A binder for this BolA family transcriptional regulator from Pseudomonadota faces a problem of mixed chemistry. The site spans helix, strand and loop, and it sets acidic and basic side chains among histidines and nonpolar groups. Covering such a surface means displacing water without leaving charged or polar groups stranded.

The target sequence is: MSARSDEIHHLLMQAFNPSALQVEDESWKHAGHTGAKESGGGHFVVHITAAKFSGKSRIACHRMVNQTLKDKFGPMIHALSIHTKAL

The starting binder is a nanobody (VHH) with this sequence: QVQLVESGGGSVQAGGSLRLSCAASGSTDWINRMGWYRQAPGKQRELVAAIWSNGTTEYADFVKGRFTISRDNAKNTVYLQMNSLKPEDTAVYYCKARDFLGTPDEDEYQYWGQGTQVTVSS

Here is the predicted structure of the unmutated complex.
């Protein structure tokens, strides 16, 4: 668990009070593998289960997660794969 | 869907300047990164510069100090100011936009322009 993934985890805990939250740093899977490395952040996978996702489309749930983390894109997060589940 | 229209390419003498523009239209609310890539004959397409929606900029090592990327948020347009051009900058320059749901490895949620030719003569 990287310091970056710990911060992402903290922000999502505060924003969603999720019943389940897992943040994986998968930057190693993409380094030098699928194209030139761009400067800045890593690749993360988020699995999050929260009541706030109930009644919302998949895209709307992904918007909510990305908006919570919007200021971290560039220096911390280069790409974010999001998996949401409602209660 | 997002459409990208590049402009501003052309021919210049070494040491000259050009300004490229890329206007985005369509479903642009979710674009979080726009940038410029180039491809010279016989070479792989490579990043030149990018700008994130939060204002963070990125530059390839070969262009730092000579090129500046900027964004007009009201027009959904990014610009590349290219100064001190060299013959090795000759390439087709492509605009790219990425939805914040996209990843670098996926074609989905990534959009490319048709490219604009930049030719720098010695």
């Amino acid at each position: 668990m990287s310091a970056r993934s710990d911060e992402i985890h903290h922000l999502l805990m505060q924003a969603f009070n999720p019943s389940a939250l897992q943040v994986e740093d998968e930057s190693w899977k993409h380094a030098g593998h699928t194209g030139a490395k761009e400067s800045g952040g890593g690749h993360f996978v988020v699995h999050i289960t929260a009541a706030k996702f109930s009644g919302k489309s998949r895209i709307a749930c992904h918007r909510m997660v990305n908006q919570t983390l919007k200021d971290k894109f560039g220096p911390m997060i280069h790409a974010l794969s999001i998996h949401t589940k409602a209660l | 869907q997002v459409q990208l229209v590049e402009s501003g390419g052309g021919s210049v003498q070494a040491g000259g300047s050009l300004r490229l523009s890329c206007a985005a239209s369509g479903s642009t609310d979710w674009i979080n990164r726009m940038g410029w890539y180039r491809q010279a004959p016989g070479k792989q397409r490579e990043l030149v510069a990018a700008i994130w929606s939060n204002g963070t900029t990125e530059y390839a090592d070969f262009v730092k100090g000579r090129f500046t990327i900027s964004r007009d948020n009201a027009k959904n347009t990014v610009y590349l100011q290219m100064n001190s051009l060299k013959p090795e900058d000759t390439a087709v320059y492509y605009c790219k936009a990425r939805d914040f749901l996209g990843t670098p490895d996926e074609d989905e949620y990534q959009y490319w322009g048709q490219g604009t030719q930049v030719t720098v003569s010695s």

All structures and binding outcomes here are computed predictions, and none was measured in an experiment. Residues are numbered sequentially along each chain, without an antibody numbering scheme. Each variant is made from the running best, initially the starting design, and compared with it.

What happens with R33E + E58D, in the binder's CDR1 and CDR2 loops? The pair is predicted to destabilize the complex and is dropped. Binder R33 starts in a salt bridge with target E38, while binder E58 lies near that same acid. The variant cannot be placed reliably, plausibly because reversing the charge at position 33 turns attraction into repulsion.

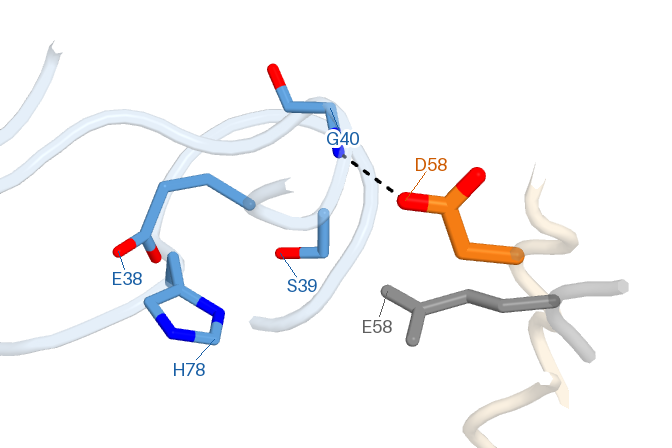
E58D is shown with the old side chain in gray, the new one in orange, and target E38, S39, G40 and H78 in blue. Dashes in these pictures mark polar contacts in a single prediction; the text follows the consensus of the predictions, so the two can differ.

How does N54V + E106S, in CDR2 and CDR3, fare? It brings a predicted gain and becomes the running best. Binder N54 hydrogen-bonds to the backbone of target K70 and F73, whereas valine rests against target D71. Position 106 makes no lasting contact in either form. Elsewhere, binder D99 gains a salt bridge with target R63, and binder F100 reaches target K70. This variant alone cannot assign the credit.

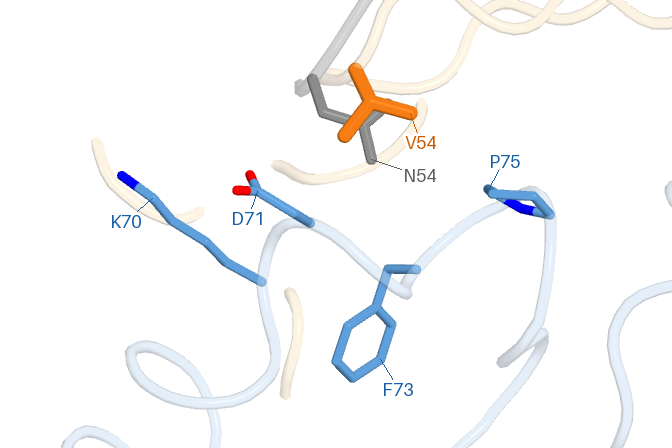
N54V is shown beside target K70, D71, F73 and P75.

What follows from W52Y + D99Q, in CDR2 and CDR3? A large predicted loss follows, so neither is kept. Binder W52 lies against target S39, F73, G74 and H78, and binder D99 pairs with target R63. No dependable structure emerges for the variant; the smaller ring, the missing charge or both could be responsible.

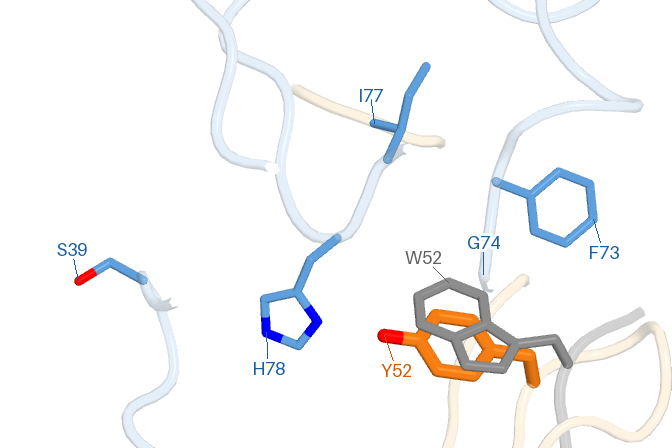
W52Y appears with target S39, F73, G74, I77 and H78.

What does F100L do in CDR3? It is predicted to destabilize the complex, and phenylalanine stays. The ring touches target N66, K70 and F73, but leucine misses K70. Although binder W30 now meets target Q67 and binder D105 hydrogen-bonds to target H30, these additions apparently do not make up for the ring's reach.

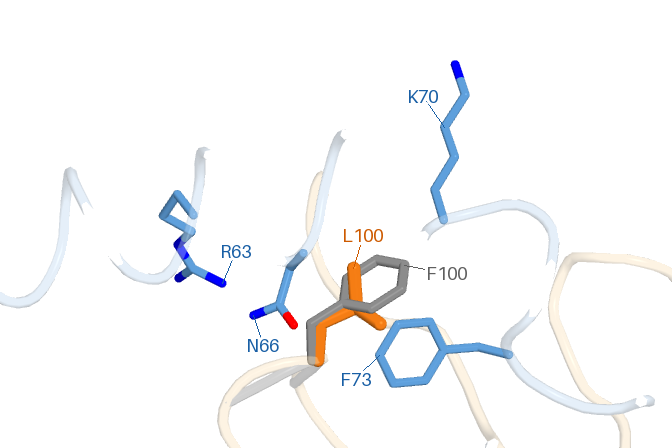
F100L is drawn among target R63, N66, K70 and F73.

How does the complex respond to E58Y in CDR2? The predicted loss is large, and the variant is discarded. Despite the nearby like charge of target E38, binder E58 fits against E38 and S39 and hydrogen-bonds to the serine's backbone and side chain. Tyrosine keeps only the E38 contact, suggesting that the hold on S39 outweighs any relief from repulsion.

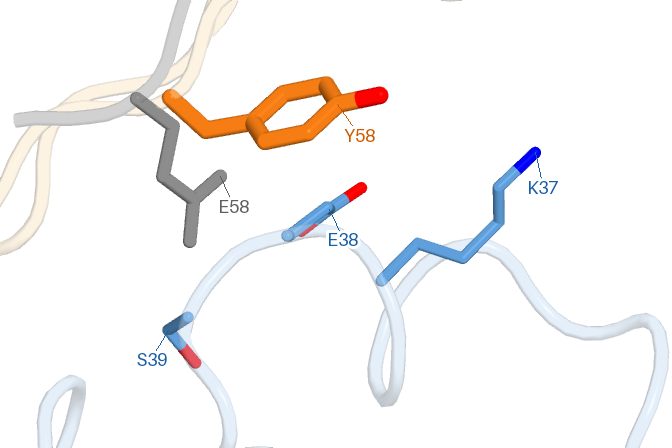
E58Y is shown near target K37, E38 and S39.

What comes of R33V + V54L, in CDR1 and CDR2? Together they are predicted to destabilize the complex greatly and are set aside. The running best has binder R33 paired with target E38 and binder V54 against target D71. The variant's placement is uncertain, so lost charge and extra bulk both remain possible causes.

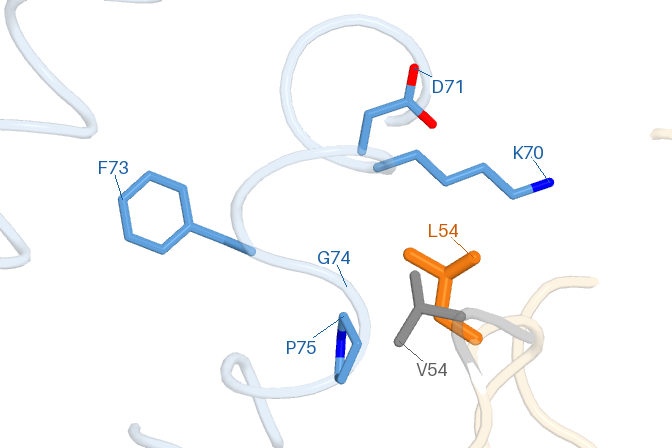
V54L appears beside target K70, D71, F73, G74 and P75.

What about the CDR2 neighbors E58R + Y59L? They give a large predicted loss and are not retained. Binder E58 hydrogen-bonds to target S39, and binder Y59 only grazes target K37. Arginine might seem a natural partner for target E38, but no reliable arrangement emerges to support that pairing.

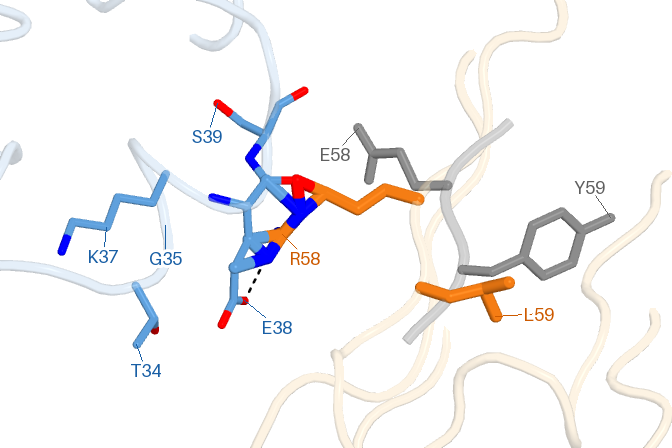
E58R + Y59L is shown with target T34, G35, K37, E38 and S39.

What is the effect of V54D, which puts an acid into CDR2? It is predicted to destabilize the complex severely, so valine remains. Binder V54 sits against target D71, where aspartate would bring negative charges together. Repulsion is a reasonable inference, although the variant's own contacts cannot be established.

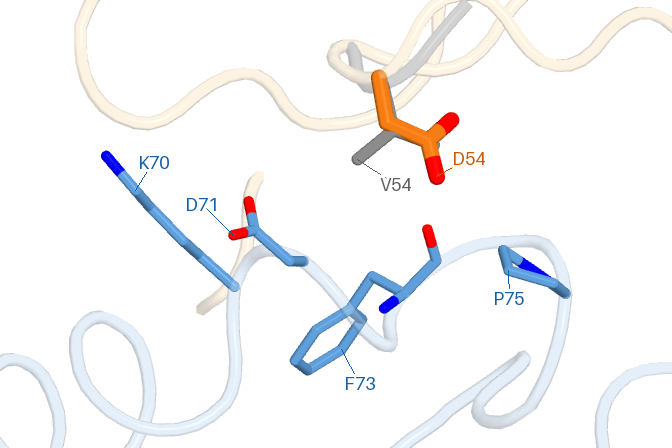
V54D is laid onto the earlier design's pose, beside target K70, D71, F73 and P75.

How does CDR3 take F100W + L101K? The result is a large predicted loss, and both are dropped. Binder F100 contacts target N66, K70 and F73, while binder L101 leans on target H62 and R63. The variant has no trustworthy binding geometry. Tryptophan may crowd the helix, or lysine may be repelled by R63.

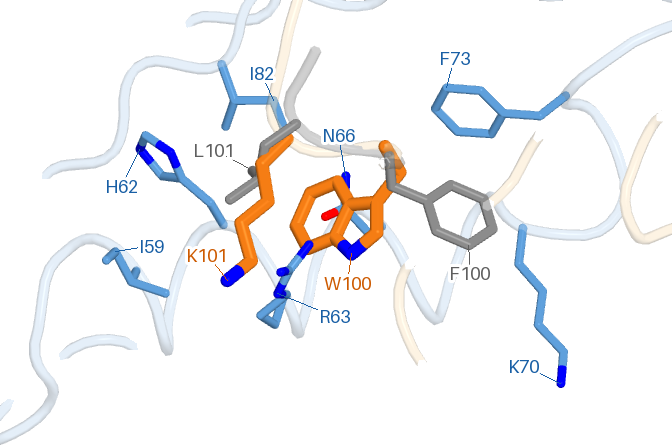
F100W + L101K is overlaid on the earlier design's pose, with target H62, R63, N66, K70 and F73.

Where does R98K + F100H, also in CDR3, lead? It leads to a large predicted loss, leaving the running best unchanged. Binder R98 hydrogen-bonds to the backbone of target H78, whereas lysine finds no stable partner despite its matching charge. Histidine keeps target N66 but loses K70 and F73. Either change could explain the result, which comes despite a new contact between binder P104 and target H78.

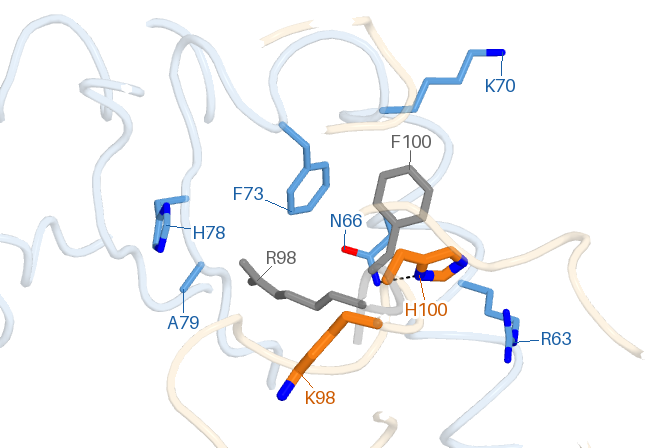
R98K + F100H is drawn with target N66, K70, F73, H78 and A79.

What happens when V54N restores the original CDR2 residue? The reversal is predicted to destabilize the complex greatly, and valine is kept. Asparagine regains its hydrogen bonds to the backbone of target K70 and F73, and binder T56 meets target P75. However, binder F100 loses target K70, and binder L101 loses target R63. Because binder S106 is still present, this variant isolates the value of valine, which may help CDR3 settle against the helix.

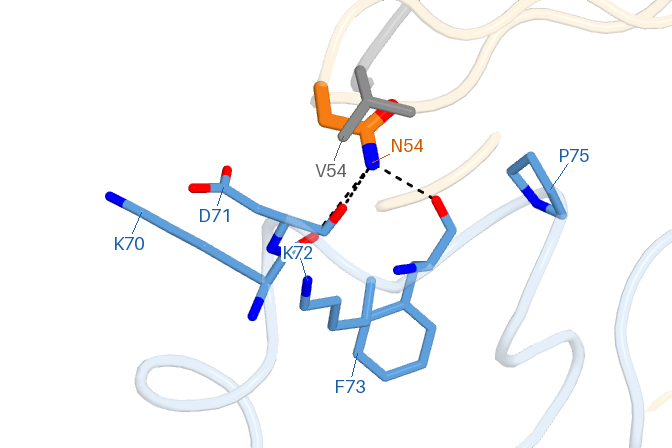
V54N is shown near target K70, D71, K72, F73 and P75.

What does R33S do in CDR1? It causes a large predicted loss and is discarded. Serine has neither the length nor the charge to reproduce the salt bridge with target E38, and the binder can no longer be positioned with confidence. With no accompanying substitution, the result points to the arginine's importance.

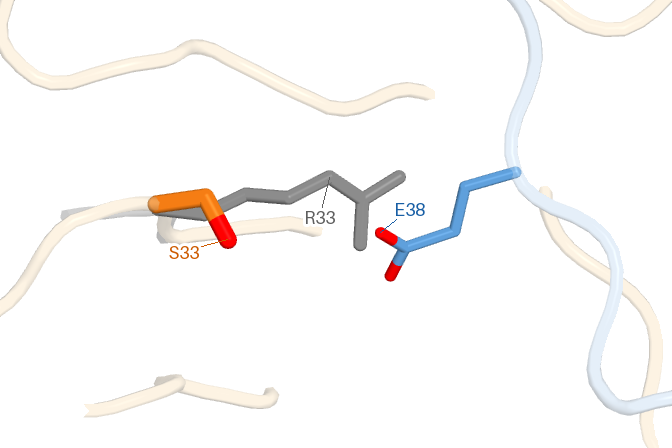
R33S appears with target E38.

And how does R33L fare? Leucine is predicted to destabilize the complex, though less than serine, so arginine stays. The salt bridge with target E38 disappears, and leucine makes no persistent contact. Binder E58 also ceases to sit close to that acid's charge, which might soften the penalty.

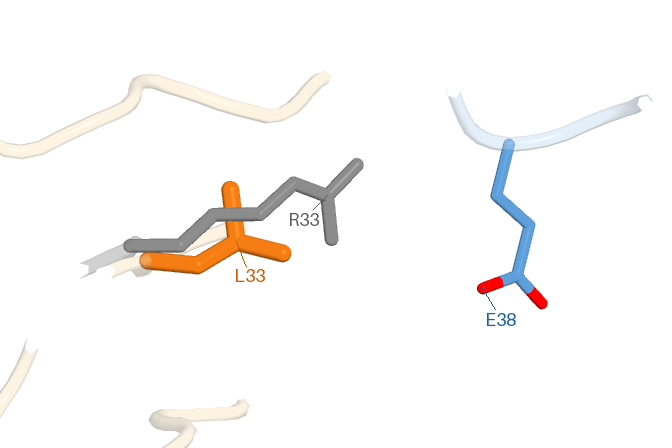
R33L is drawn with target E38.

What results from E58D + F100Y, in CDR2 and CDR3? The pair is predicted to stabilize the complex and becomes the running best. Binder D58 still touches target E38 and S39 and bonds to the S39 backbone, shedding both the side-chain hydrogen bond and the close approach of like charges. Binder Y100 retains target N66, K70 and F73, and binder W30 gains N66. Reduced repulsion may help, but the two contributions cannot be separated.

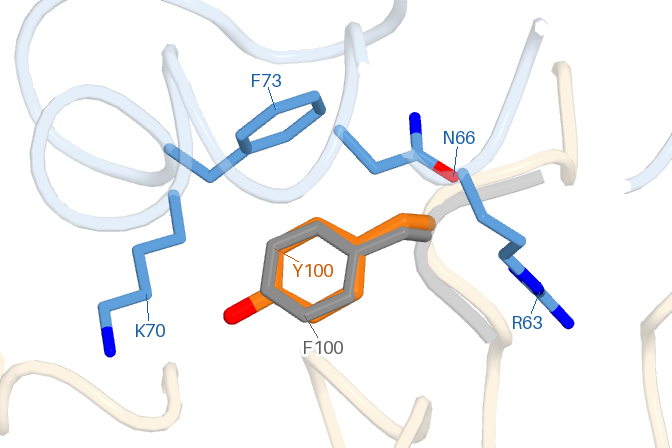
F100Y is shown among target R63, N66, K70 and F73.

How does Y100V change matters in CDR3? It produces a large predicted loss, so tyrosine is retained. Valine touches target N66 and F73 but no longer K70, and binder W30 loses N66. As with leucine earlier, a smaller aliphatic side chain seems unable to span this patch.

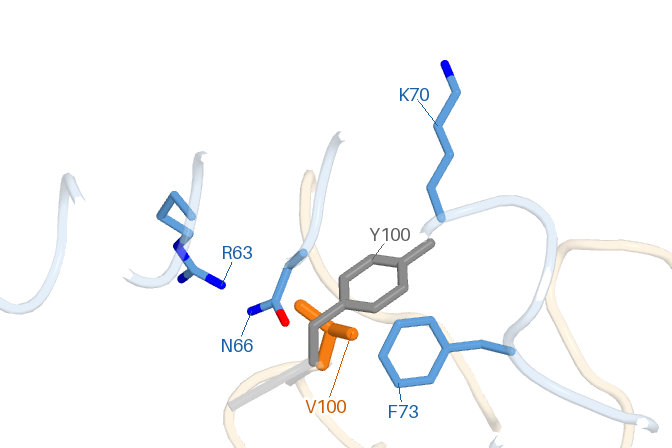
Y100V appears beside target R63, N66, K70 and F73.

What does T103I bring to CDR3? It brings a predicted gain and is carried forward into the running best. Threonine only brushes target A79, L80 and S81, whereas isoleucine settles against S81. Both side chains are beta-branched, so the larger, nonpolar one probably covers this strand better while suiting a similar loop shape.

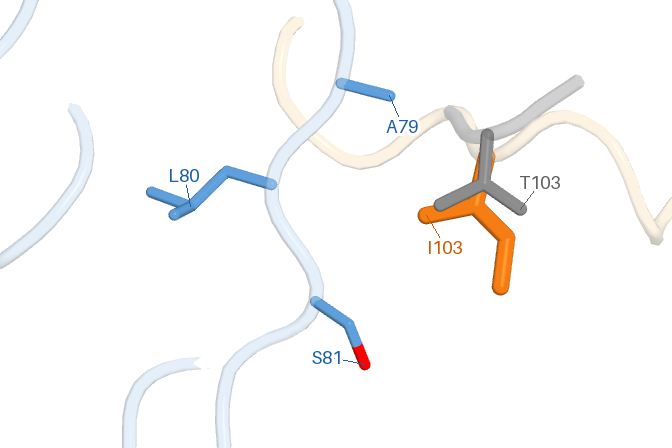
T103I is shown along target A79, L80 and S81.

What is the outcome of T56R + L101F, in CDR2 and CDR3? The combination is predicted to destabilize the complex sharply and is dropped. Binder T56 lies at the edge of target P75, and binder L101 rests on target H62 and R63. Both replacements are bulkier, but without a dependable structure, crowding is only a guess.

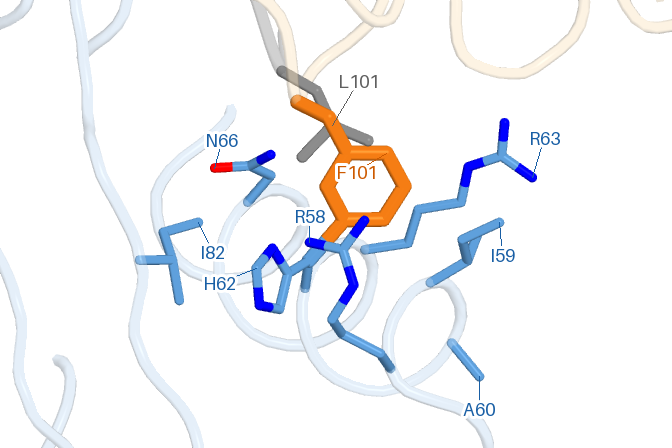
L101F is drawn with target I59, H62, R63, N66 and I82.

How does D58Y + Y109F, in the same two loops, compare? It shows a large predicted loss and is not kept. Binder D58 now contacts only target E38, and tyrosine adds target K37. Binder position 109 skims target I59 either way, but binder I103 loses target S81. Tyrosine at position 58 also fares poorly on its own, so its bulk may shift the binder.

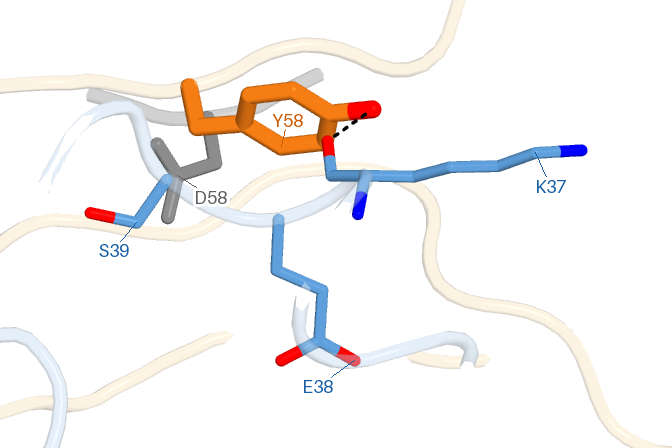
D58Y appears near target K37, E38 and S39.

What do V54N + T56Y do together in CDR2? They are predicted to destabilize the complex greatly, and the running best stands. Asparagine trades valine's packing against target D71 for hydrogen bonds to the backbone of target K70, D71 and F73. Tyrosine covers target G74 and P75, where threonine hardly reaches P75. Yet binder Y100 loses target K70 and binder I103 loses target S81, suggesting that the new CDR2 contacts come at CDR3's expense.

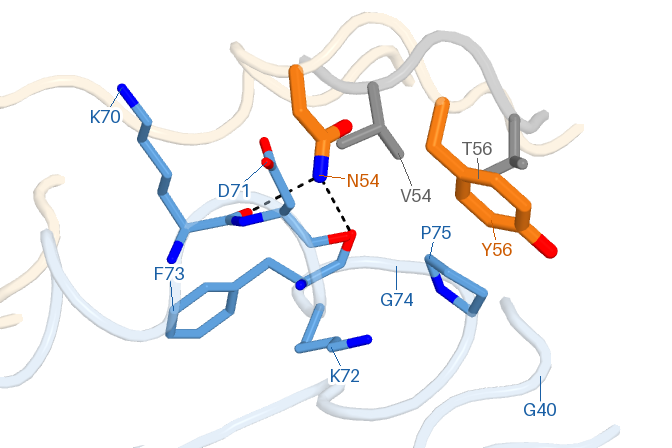
V54N + T56Y is shown with target K70, D71, F73, G74 and P75.

The best design overall carries N54V + E58D + F100Y + T103I + E106S. It represents a large predicted gain over the start, and its interface is modelled with confidence.

Its sequence is: QVQLVESGGGSVQAGGSLRLSCAASGSTDWINRMGWYRQAPGKQRELVAAIWSVGTTDYADFVKGRFTISRDNAKNTVYLQMNSLKPEDTAVYYCKARDYLGIPDSDEYQYWGQGTQVTVSS

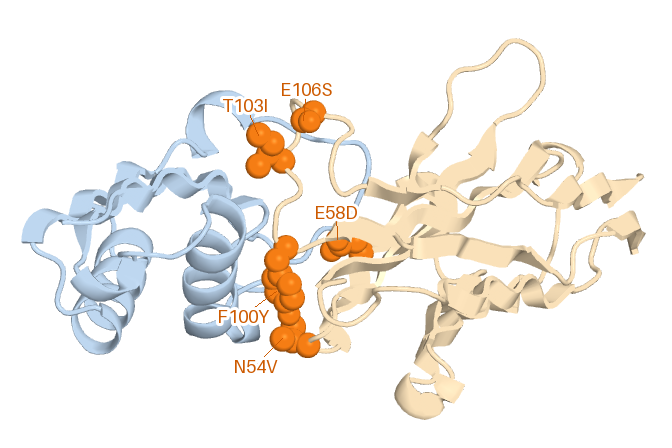
The whole final complex is shown with the target in pale blue, the binder in pale orange, and side chains that differ from the start as orange spheres.

For this target, the predictions favor a CDR3 that covers both helix and strand. Binder position 100 does best with phenylalanine or tyrosine, spanning target N66, K70 and F73, and position 103 prefers isoleucine to threonine against target S81. Around them, binder R98 bonds to the backbone of target H78, binder D99 pairs with target R63, and binder L101 lies on target H62 and R63. These three, like binder W52 against target F73, G74 and H78, are changed only in pairs, so their individual importance is less certain. Binder W30 and P104 add contacts but are never varied.

In CDR2, the predictions favor a compact nonpolar valine at position 54, beside target D71, and an acidic residue at position 58, by the target's E38 loop. In CDR1 they favor arginine at position 33 over every replacement tried, although its earlier salt bridge with target E38 is not among the best design's contacts. They disfavor asparagine or aspartate at binder position 54, tyrosine at 58 and smaller aliphatic side chains at 100, along with changes that add local contacts while loosening CDR3's hold on target K70 or S81.